Antibody mutations at the surface of a ribonuclease P protein

The target is the ribonuclease P protein component from the Microgenomates group: MILSSSYRLKTSKRIEEVKANGSFIQNPNFGVCIVKRGDNDNSKFAFVVSTKISKGAVHRNRINRSLHEGVRRSMYKVPKGYDFVFLAKRVLDKKSTEEIIRDVESFFAGLKL

The starting antibody Fv, numbered sequentially along its heavy (H:) and light (L:) chains, with target residues left unprefixed, is: VH: QVQLQESGPGLVKPSETLSLTCTVSGFSIDGHDWHWVRQAPGKGLEWLGVILESDDAYYNTPFTSRLTISVDTSKNQFSLKLSSVTAADTAVYYCARTEEDTIVHWGQGTLVTVSS VL: EIVLTQSPDFQSVTPKEKVTITCRASQSVGKNLHWYQQKPDQSPKLLIKHTSQLVSGIPSRFSGSGSGTDFTLTINSLEAEDAATYYCQQSRRLIQTFGQGTKLEIK

A model of the two together, with the target as the first chain:
């Protein structure tokens, strides 16, 4: 399930700003750039799945949807006022939807902001 | 045993493009982050940029308009192109691999001189 | 941009002395601060990762400490082979930076 528009970073400009200025956390599955906005609005997310990670559009869409769903299930743990950019790694092309969801859930379970 | 080897012209004319290739041996280039670092003669280390395994590249601020880092997985190589060079770009150029967020493997370095 | 400033730029040291090198970050880098050693005409070598974690194969006379913006590399009982240039590096952001370096020479 795709996150509603109120939880999505919408412009390439903002996504690039978060990548350039955010704190960067990596694990074997993805990298995450994180910026604290300093307001009390919803945290917002973007997901980057490049053609080098998977050449098939169907596969990239599946990875993208799986990341979105993982965040949706974790939203109750996410503080307000942050922007997140997820950078998918190649390993996700070989993982099932449920595995990717669990990887995202595990990321937020260990996250200390 | 992982080996990184820089290659390319040792002399480049001002205003032209400096091109270097790093050949990776004993290791697949896939699944890792790859960096370029340079060191002008007698000076400190300068981080140039990284290409992540996600295929996103990030460059140090002074280089964002001139620098391109790319990967060729079929050749197990990654490359650096630095356009519009001047004498200030004379340096030893290192390619490098990180584990997590630290550089653990460095190439030998190759000197590139920018001179008329 | 996170600027790393090392102190001192240069130090002439006697074997067996304790040597301290500092690195100050313009913004907090948490514990994402690493130390490298570079001997003349050689590639750099990672000594300490994540502030205080000694890399396998590095002598125990090297240690690191600090957090946030202030970090220290310590060499307890300097040996002649430790004459080199030392760099700190931050990896808190995707765009990384090195300190300007600290050169140690033997008196």
């Amino acid at each position: 399930m795709i996150l509603s528009s109120s939880y999505r970073l919408k412009t390439s400009k903002r996504i690039e700003e978060v990548k350039a200025n955010g704190s960067f956390i990596q694990n074997p599955n993805f990298g995450v750039c994180i910026v604290k906005r300093g307001d009390n609005d919803n945290s917002k997310f973007a997901f980057v799945v490049s053609t080098k990670i998977s050449k098939g559009a169907v596969h990239r869409n599946r990875i993208n949807r799986s990341l979105h769903e993982g965040v949706r299930r974790s939203m109750y743990k996410v503080p307000k006022g942050y922007d997140f950019v997820f950078l998918a790694k190649r390993v996700l092309d070989k993982k099932s939807t449920e595995e990717i969801i669990r990887d995202v859930e595990s990321f937020f379970a260990g996250l200390k902001l | 045993q992982v080996q990184l080897q820089e290659s390319g012209p040792g002399l480049v004319k001002p205003s032209e493009t400096l091109s270097l290739t790093c050949t990776v041996s004993g290791f697949s280039i896939d699944g890792h982050d790859w960096h370029w670092v340079r060191q002008a003669p007698g000076k400190g280390l300068e981080w140039l940029g990284v290409i992540l395994e996600s295929d996103d590249a990030y460059y140090n601020t002074p280089f964002t308009s001139r620098l391109t880092i790319s990967v060729d997985t079929s050749k197990n190589q990654f490359s650096l192109k630095l356009s519009s060079v001047t004498a200030a770009d004379t340096a030893v150029y290192y390619c490098a691999r990180t584990e997590e967020d630290t550089i653990v493997h460095w190439g030998q370095g190759t000197l590139v001189t920018v001179s008329s | 941009e996170i600027v790393l400033t090392q102190s001192p730029d240069f130090q002439s040291v006697t074997p067996k002395e304790k040597v301290t090198i500092t690195c100050r970050a313009s913004q907090s880098v948490g514990k994402n601060l690493h130390w490298y050693q570079q001997k003349p005409d050689q590639s750099p070598k990672l000594l300490i990762k994540h502030t205080s974690q000694l890399v396998s194969g590095i002598p125990s006379r090297f240690s690191g400490s600090g957090s946030g913006t202030d970090f220290t590399l310590t060499i307890n009982s300097l040996e002649a082979e430790d004459a080199a240039t030392y760099y700190c590096q931050q990896s808190r952001r995707l765009i990384q930076t090195f300190g300007q370096g600290t050169k140690l020479e033997i008196k």

All structures and binding effects described here are predicted by computer, not measured.

H:E53 forms a salt bridge with target K89, and H:D56 forms one with K19. Does H:E53D+H:D56S help or hurt? Neither, by prediction, so the starting design remains the baseline. The shorter H:D53 still touches K89 but pairs its charge with R90, as H:D55 now does, while serine lets go of K19. The gains and losses may cancel.

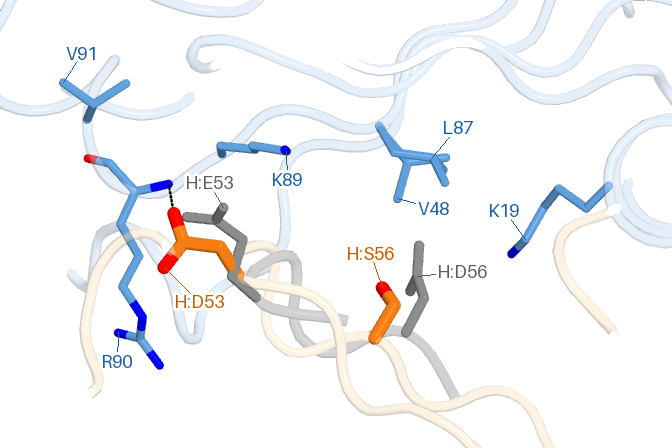
H:E53D+H:D56S near K19, K89 and R90, with old side chains gray, new ones orange and target residues blue. Only one of the repeated predictions is pictured each time, with dashes for its possible hydrogen bonds; the description keeps to bonds found in a majority of the models.

H:Y58 rests against K19, while H:E53 pairs with K89. Is H:E53D+H:Y58A worse at binding than the baseline? No, it is predicted to be far better and becomes the baseline. H:D53 bridges to R90, H:D55 gains a hydrogen bond to S50, and H:D56 meets L87. Alanine makes no lasting contact, so removing the ring may let the loop settle differently, though neither mutation is tested alone.

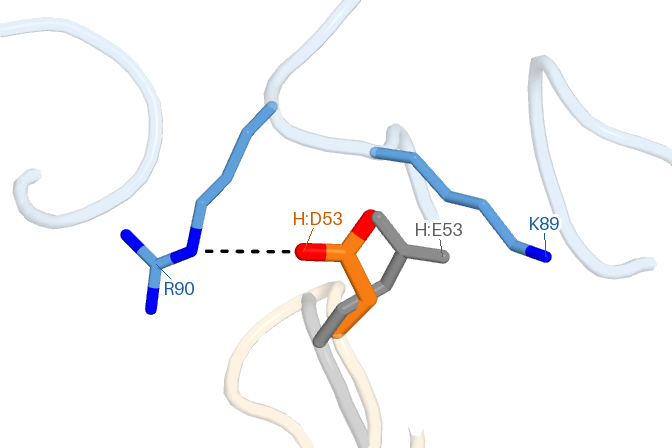
H:E53D beside target K89 and R90.

L:R93 hydrogen-bonds to the N21 backbone, and L:I95 lies against A20. How does L:R93L+L:I95S affect recognition of the target? Predicted recognition suffers, and the baseline stays. Leucine still touches N21, but its side chain cannot donate a hydrogen bond, and serine loses A20. Both changes plausibly loosen the hold on this helix.

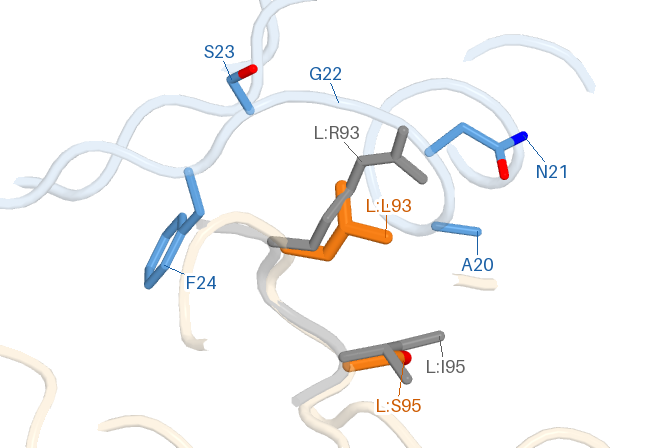
L:R93L+L:I95S beside target A20 and N21.

H:D53 and H:D55 pair with R90 and K52, L:R92 bonds to S23 and the F24 backbone, and L:L94 leans on F24. Does H:D53S+H:D55G+L:R92Y+L:L94G improve binding? No, predicted binding is far worse, and the design is dropped. No reliable bound arrangement emerges. Losing two acids and a hydrophobic side chain could be responsible, but their effects cannot be separated.

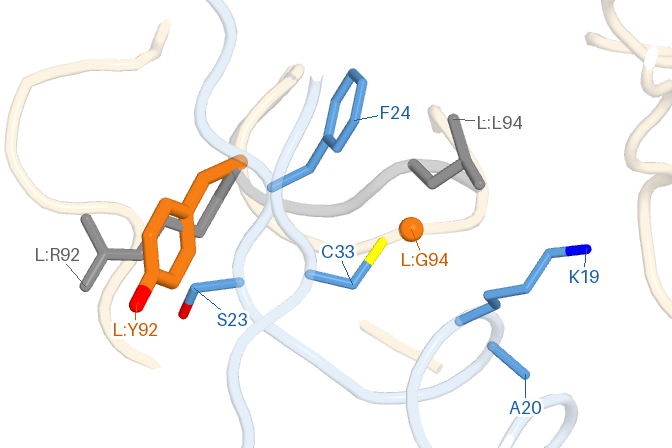
L:R92Y+L:L94G laid onto the baseline pose near target S23, F24 and C33.

H:D53 touches K89 and pairs with R90, while H:D55 engages S50 and K52. Does H:D53W+H:D55E help or hurt? It hurts in the model and is not kept. Tryptophan spreads across F24, Q26, G31, L87 and K89, and glutamate keeps the K52 salt bridge. However, the links to R90 and S50 go, H:L52 loses F24, and H:S54 and H:D56 lose L87. The large ring may win its contacts by displacing its neighbors.

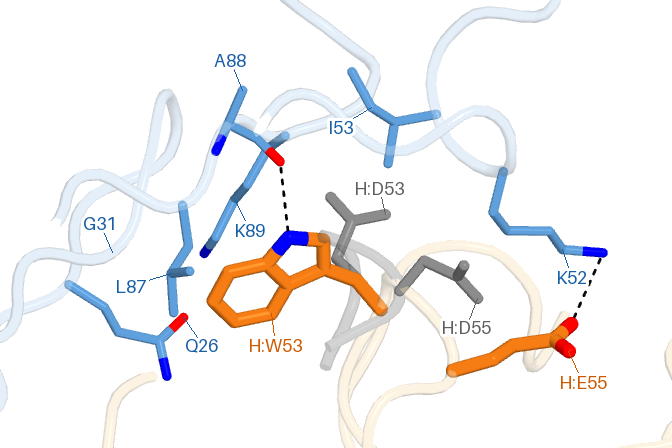
H:D53W+H:D55E among target Q26, K52, L87 and K89.

H:D53Y+L:R93L replaces the acid paired with R90 and the arginine bonded to N21. Is this design worse at binding than the baseline? Yes, it is predicted to be far worse and is discarded. Tyrosine bonds to the G31 and L87 backbones but cannot form a salt bridge, and leucine only grazes the stretch from N21 to F24. Nearby heavy-chain contacts with L87 vanish again, suggesting that a ring fits poorly at H:53.

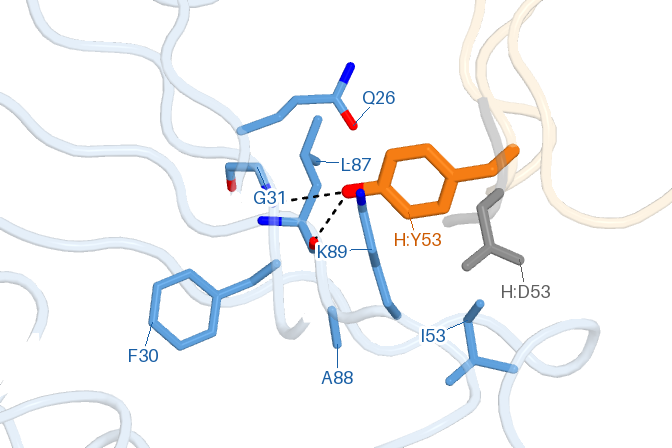
H:D53Y near target G31, L87 and K89.

H:S54 touches L87, and L:R92 bonds to S23 and the F24 backbone. What does H:S54G+L:R92K do to recognition? Predicted recognition improves, making this the baseline. Glycine only skims the target, and lysine keeps just the F24 backbone bond. Elsewhere, H:D53 gains a hydrogen bond to the R90 backbone and L:L94 regains a contact with C33. Glycine's small size and flexibility may help its loop seat, although lysine could also contribute.

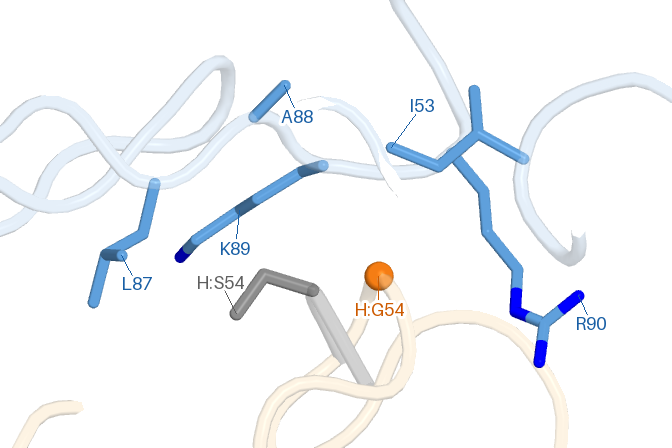
H:S54G near target I53, L87 and R90.

H:G54 lightly brushes S50, I53 and A88 through R90, while H:E100 scarcely reaches Q26. Does H:G54A+H:E100I improve binding? No, it makes predicted binding worse, so the baseline holds. Alanine gains a backbone hydrogen bond to S50 and touches I53, while isoleucine remains marginal at Q26. These contacts do not explain the decline.

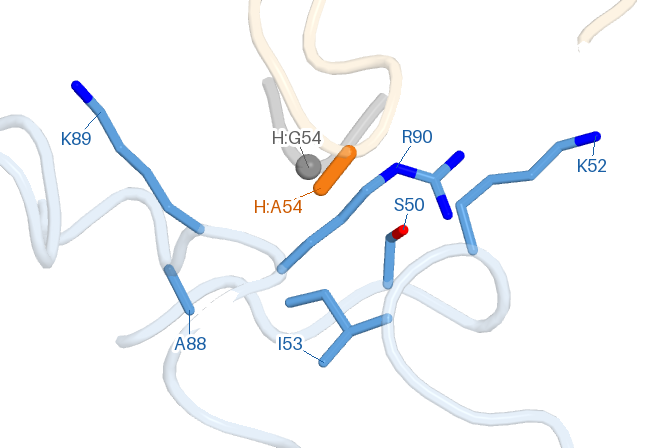
H:G54A near target S50, I53 and A88.

H:D56 forms a salt bridge with K19, and L:K92 bonds backbone to backbone with F24. Does H:D56A+L:K92R help or hurt? Neither, as computed, and the baseline is unchanged. Alanine trades the salt bridge for a nonpolar contact with L87, which may compensate. Arginine keeps the F24 bond, which involves only the main chain.

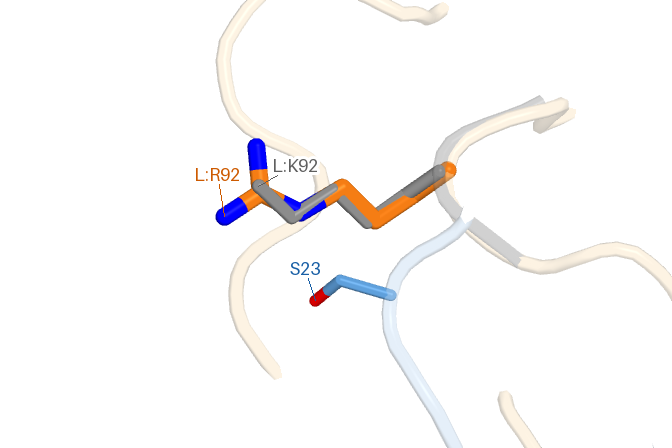
L:K92R beside target S23.

H:D30 pairs with R90, and L:L94 nestles against F24 and C33. Is H:D30L+L:L94D worse at binding than the baseline? Yes, far worse by prediction, and it is set aside. The model cannot place this antibody with confidence. Putting a charge against a hydrophobic patch is probably costly, and removing an acid beside R90 may add to the damage.

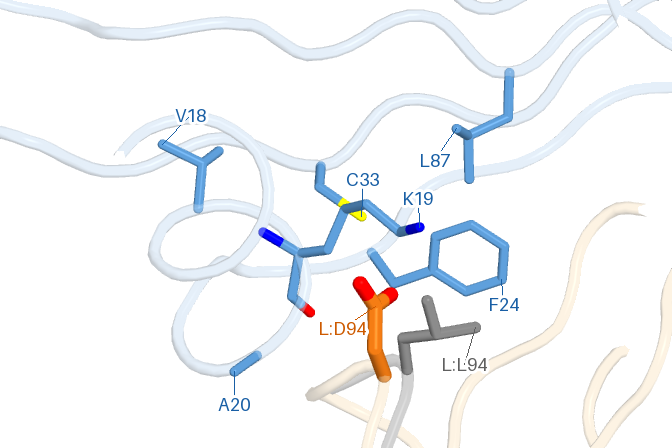
L:L94D laid onto the baseline pose near target F24, C33 and L87.

H:D55 makes a salt bridge with K52, while L:L94 covers F24 and C33. How does recognition respond to H:D55G+L:L94M? It looks essentially the same in the prediction, so neither mutation is adopted here. Glycine hardly reaches K52, and methionine lies against K19, F24 and L87. A flexible hydrophobic side chain seems able to stand in for leucine, and the salt bridge is either dispensable or compensated.

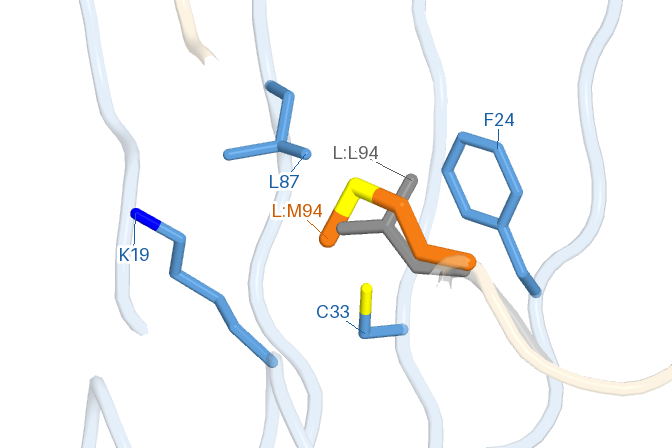
L:L94M among target K19, F24, C33 and L87.

H:D55 pairs with K52, whereas H:W34, H:D101 and H:T102 have no consistent target contact. Does H:W34L+H:D55G+H:D101Y+H:T102V improve binding? Yes, predicted binding improves, and all four mutations enter the baseline. H:Y101 lies against Q26 and N27 and hydrogen-bonds to the N27 backbone. H:L34 and H:V102 still do not engage the target, and glycine gives up the salt bridge. Tyrosine's reach is the most visible explanation, though it is not isolated.

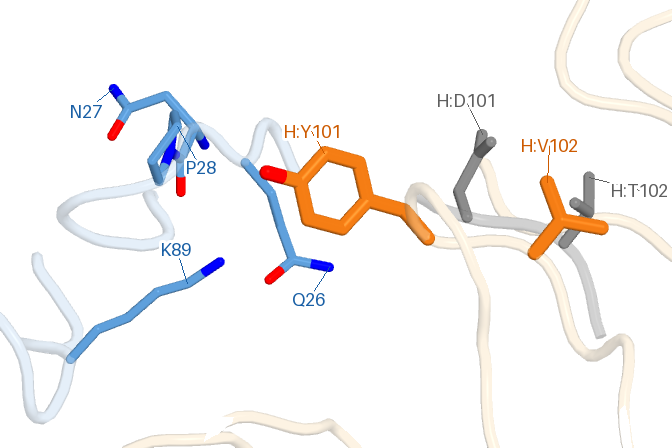
H:D101Y+H:T102V near target Q26, N27 and P28.

H:L52 and L:L94 both press on F24, and L:L94 also meets K19 and C33. Does H:L52A+L:L94T help or hurt? It hurts predicted binding greatly and is rejected. There is no dependable pose to inspect, but shrinking both leucines, one to a polar residue, probably strips the hydrophobic cover from F24.

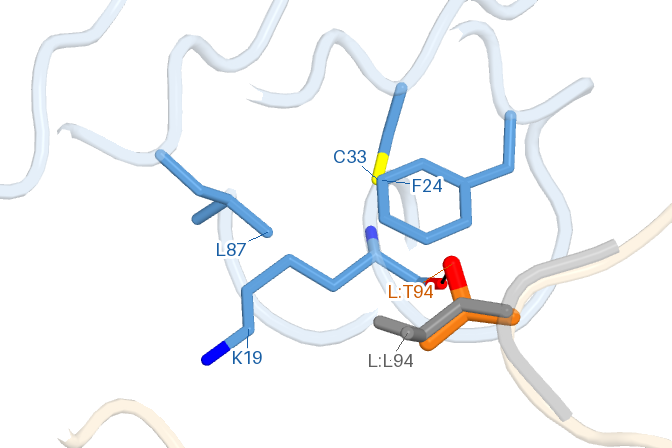
L:L94T laid onto the baseline pose near target K19, F24 and C33.

The H:G54 backbone now bonds to S50, and H:Y101 holds Q26 and N27. Is H:G54Y+H:Y101T worse at binding than the baseline? Yes, it is computed to be far worse, and the baseline stands. H:Y54 touches I53, L87, A88 and K89 but loses the S50 bond, while threonine only brushes Q26. H:L52 also loses F24. Crowding at one site and lost reach at the other may both matter.

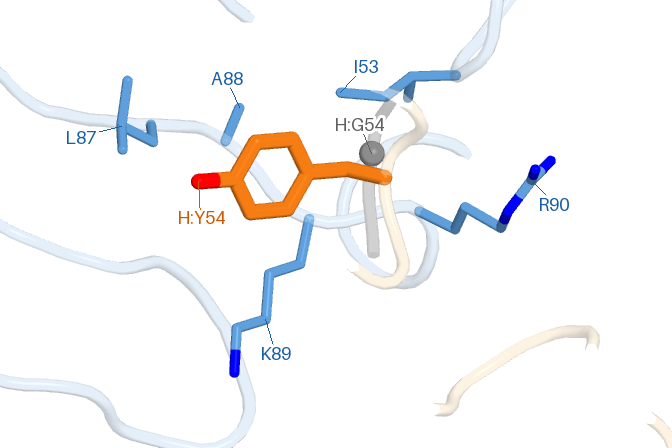
H:G54Y among target I53, L87, A88 and K89.

H:D33 hydrogen-bonds to Q26, H:G55 skims S50 and K52, H:Y101 covers Q26 and N27, and L:K92 bonds to the F24 backbone. What is the effect of H:D33G+H:G55E+H:Y101R+L:K92R on recognition? Predicted recognition suffers greatly, and nothing is carried forward. H:E55 pairs with R90, H:R101 bonds to the F24 backbone, and L:R92 bonds to S23. These gains apparently cannot offset the losses, which include the hydrogen bonds to Q26 and N27.

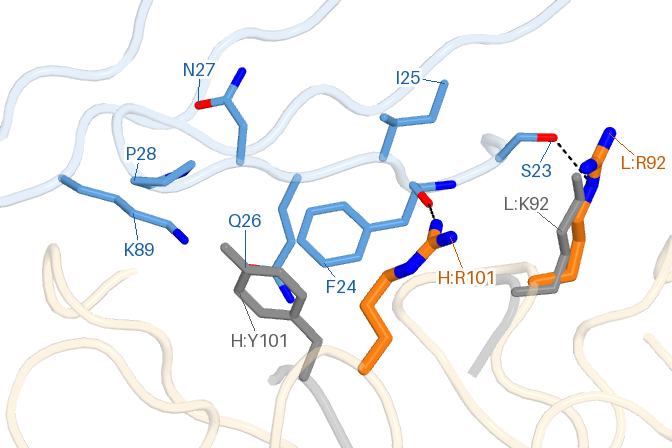
H:Y101R+L:K92R near target S23, F24, Q26 and N27.

H:G54Y+H:Y101I replaces the glycine bonded to S50 and the tyrosine lying on Q26 and N27. Does it improve binding? No, binding is expected to be far worse, and the design is dropped. H:Y54 again trades S50 for I53 and L87 through K89, and H:D53 loses its bond to the R90 backbone. Isoleucine scarcely meets Q26, so hydrophobicity at H:101 seems insufficient to rescue this combination.

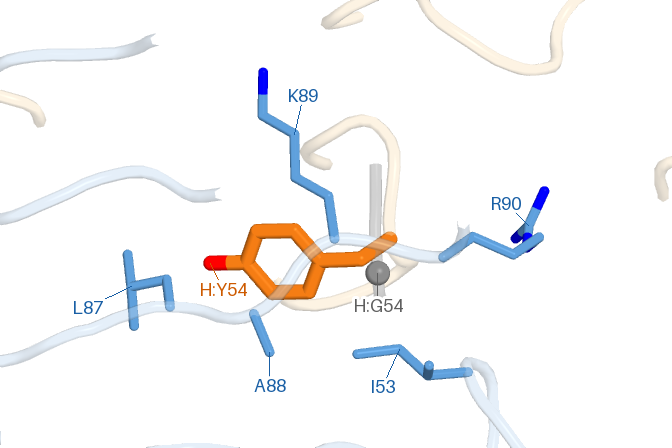
H:G54Y beside target I53, K89 and R90.

H:D30 touches R90, H:D53 engages K89 and R90, H:D56 pairs with K19, and L:K92 bonds to F24. Does H:D30R+H:D53N+H:D56S+L:K92R help or hurt? It hurts predicted binding severely, leaving the baseline in place. No trustworthy complex is obtained. Removing three acids and adding a positive charge probably spoils the match to this basic surface.

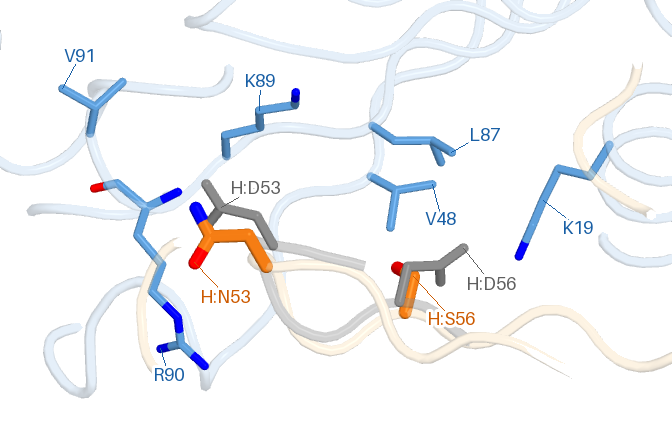
H:D53N+H:D56S laid onto the baseline pose near target K19, K89 and R90.

The best design overall carries H:W34L+H:E53D+H:S54G+H:D55G+H:Y58A+H:D101Y+H:T102V+L:R92K. Its interface is confidently modelled, and it is predicted to bind far better than the start. Its sequence is: VH: QVQLQESGPGLVKPSETLSLTCTVSGFSIDGHDLHWVRQAPGKGLEWLGVILDGGDAAYNTPFTSRLTISVDTSKNQFSLKLSSVTAADTAVYYCARTEEYVIVHWGQGTLVTVSS VL: EIVLTQSPDFQSVTPKEKVTITCRASQSVGKNLHWYQQKPDQSPKLLIKHTSQLVSGIPSRFSGSGSGTDFTLTINSLEAEDAATYYCQQSKRLIQTFGQGTKLEIK

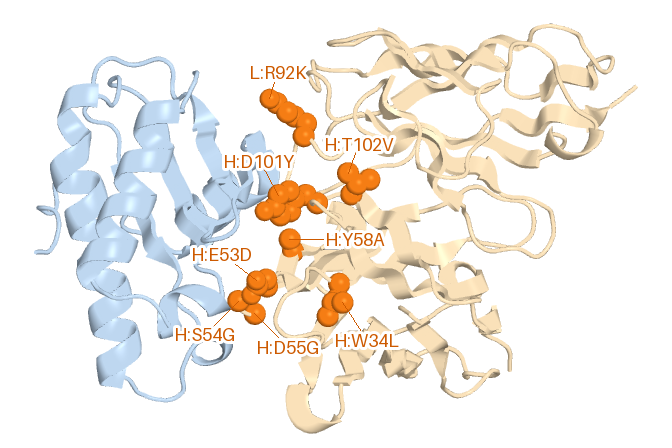
The whole final complex, with the target pale blue, the binder pale orange and side chains that differ from the start as orange spheres.

The predictions favor sizable hydrophobic side chains at H:52 and L:94 around target F24, with leucine at both and methionine apparently tolerated at L:94. They also favor acids facing the basic surface, particularly H:D30 and H:D53 near K89 and R90, while the salt bridges from H:55 and H:56 appear more negotiable. The second heavy-chain binding loop does best with small residues, including glycine at H:54 and alanine at H:58. H:D33 and H:Y101 hold Q26 and N27, L:R93 and L:I95 hold N21 and A20, and the L:92 backbone bonds to F24 with either lysine or arginine.

The predictions disfavor aromatic bulk at H:53 or H:54, tiny or polar residues at L:94, replacement of H:Y101 or L:R93, and wholesale removal of negative charge. Because every design combines mutations, these preferences are inferences, but they suggest that a new contact is most useful when it leaves the neighboring ones intact.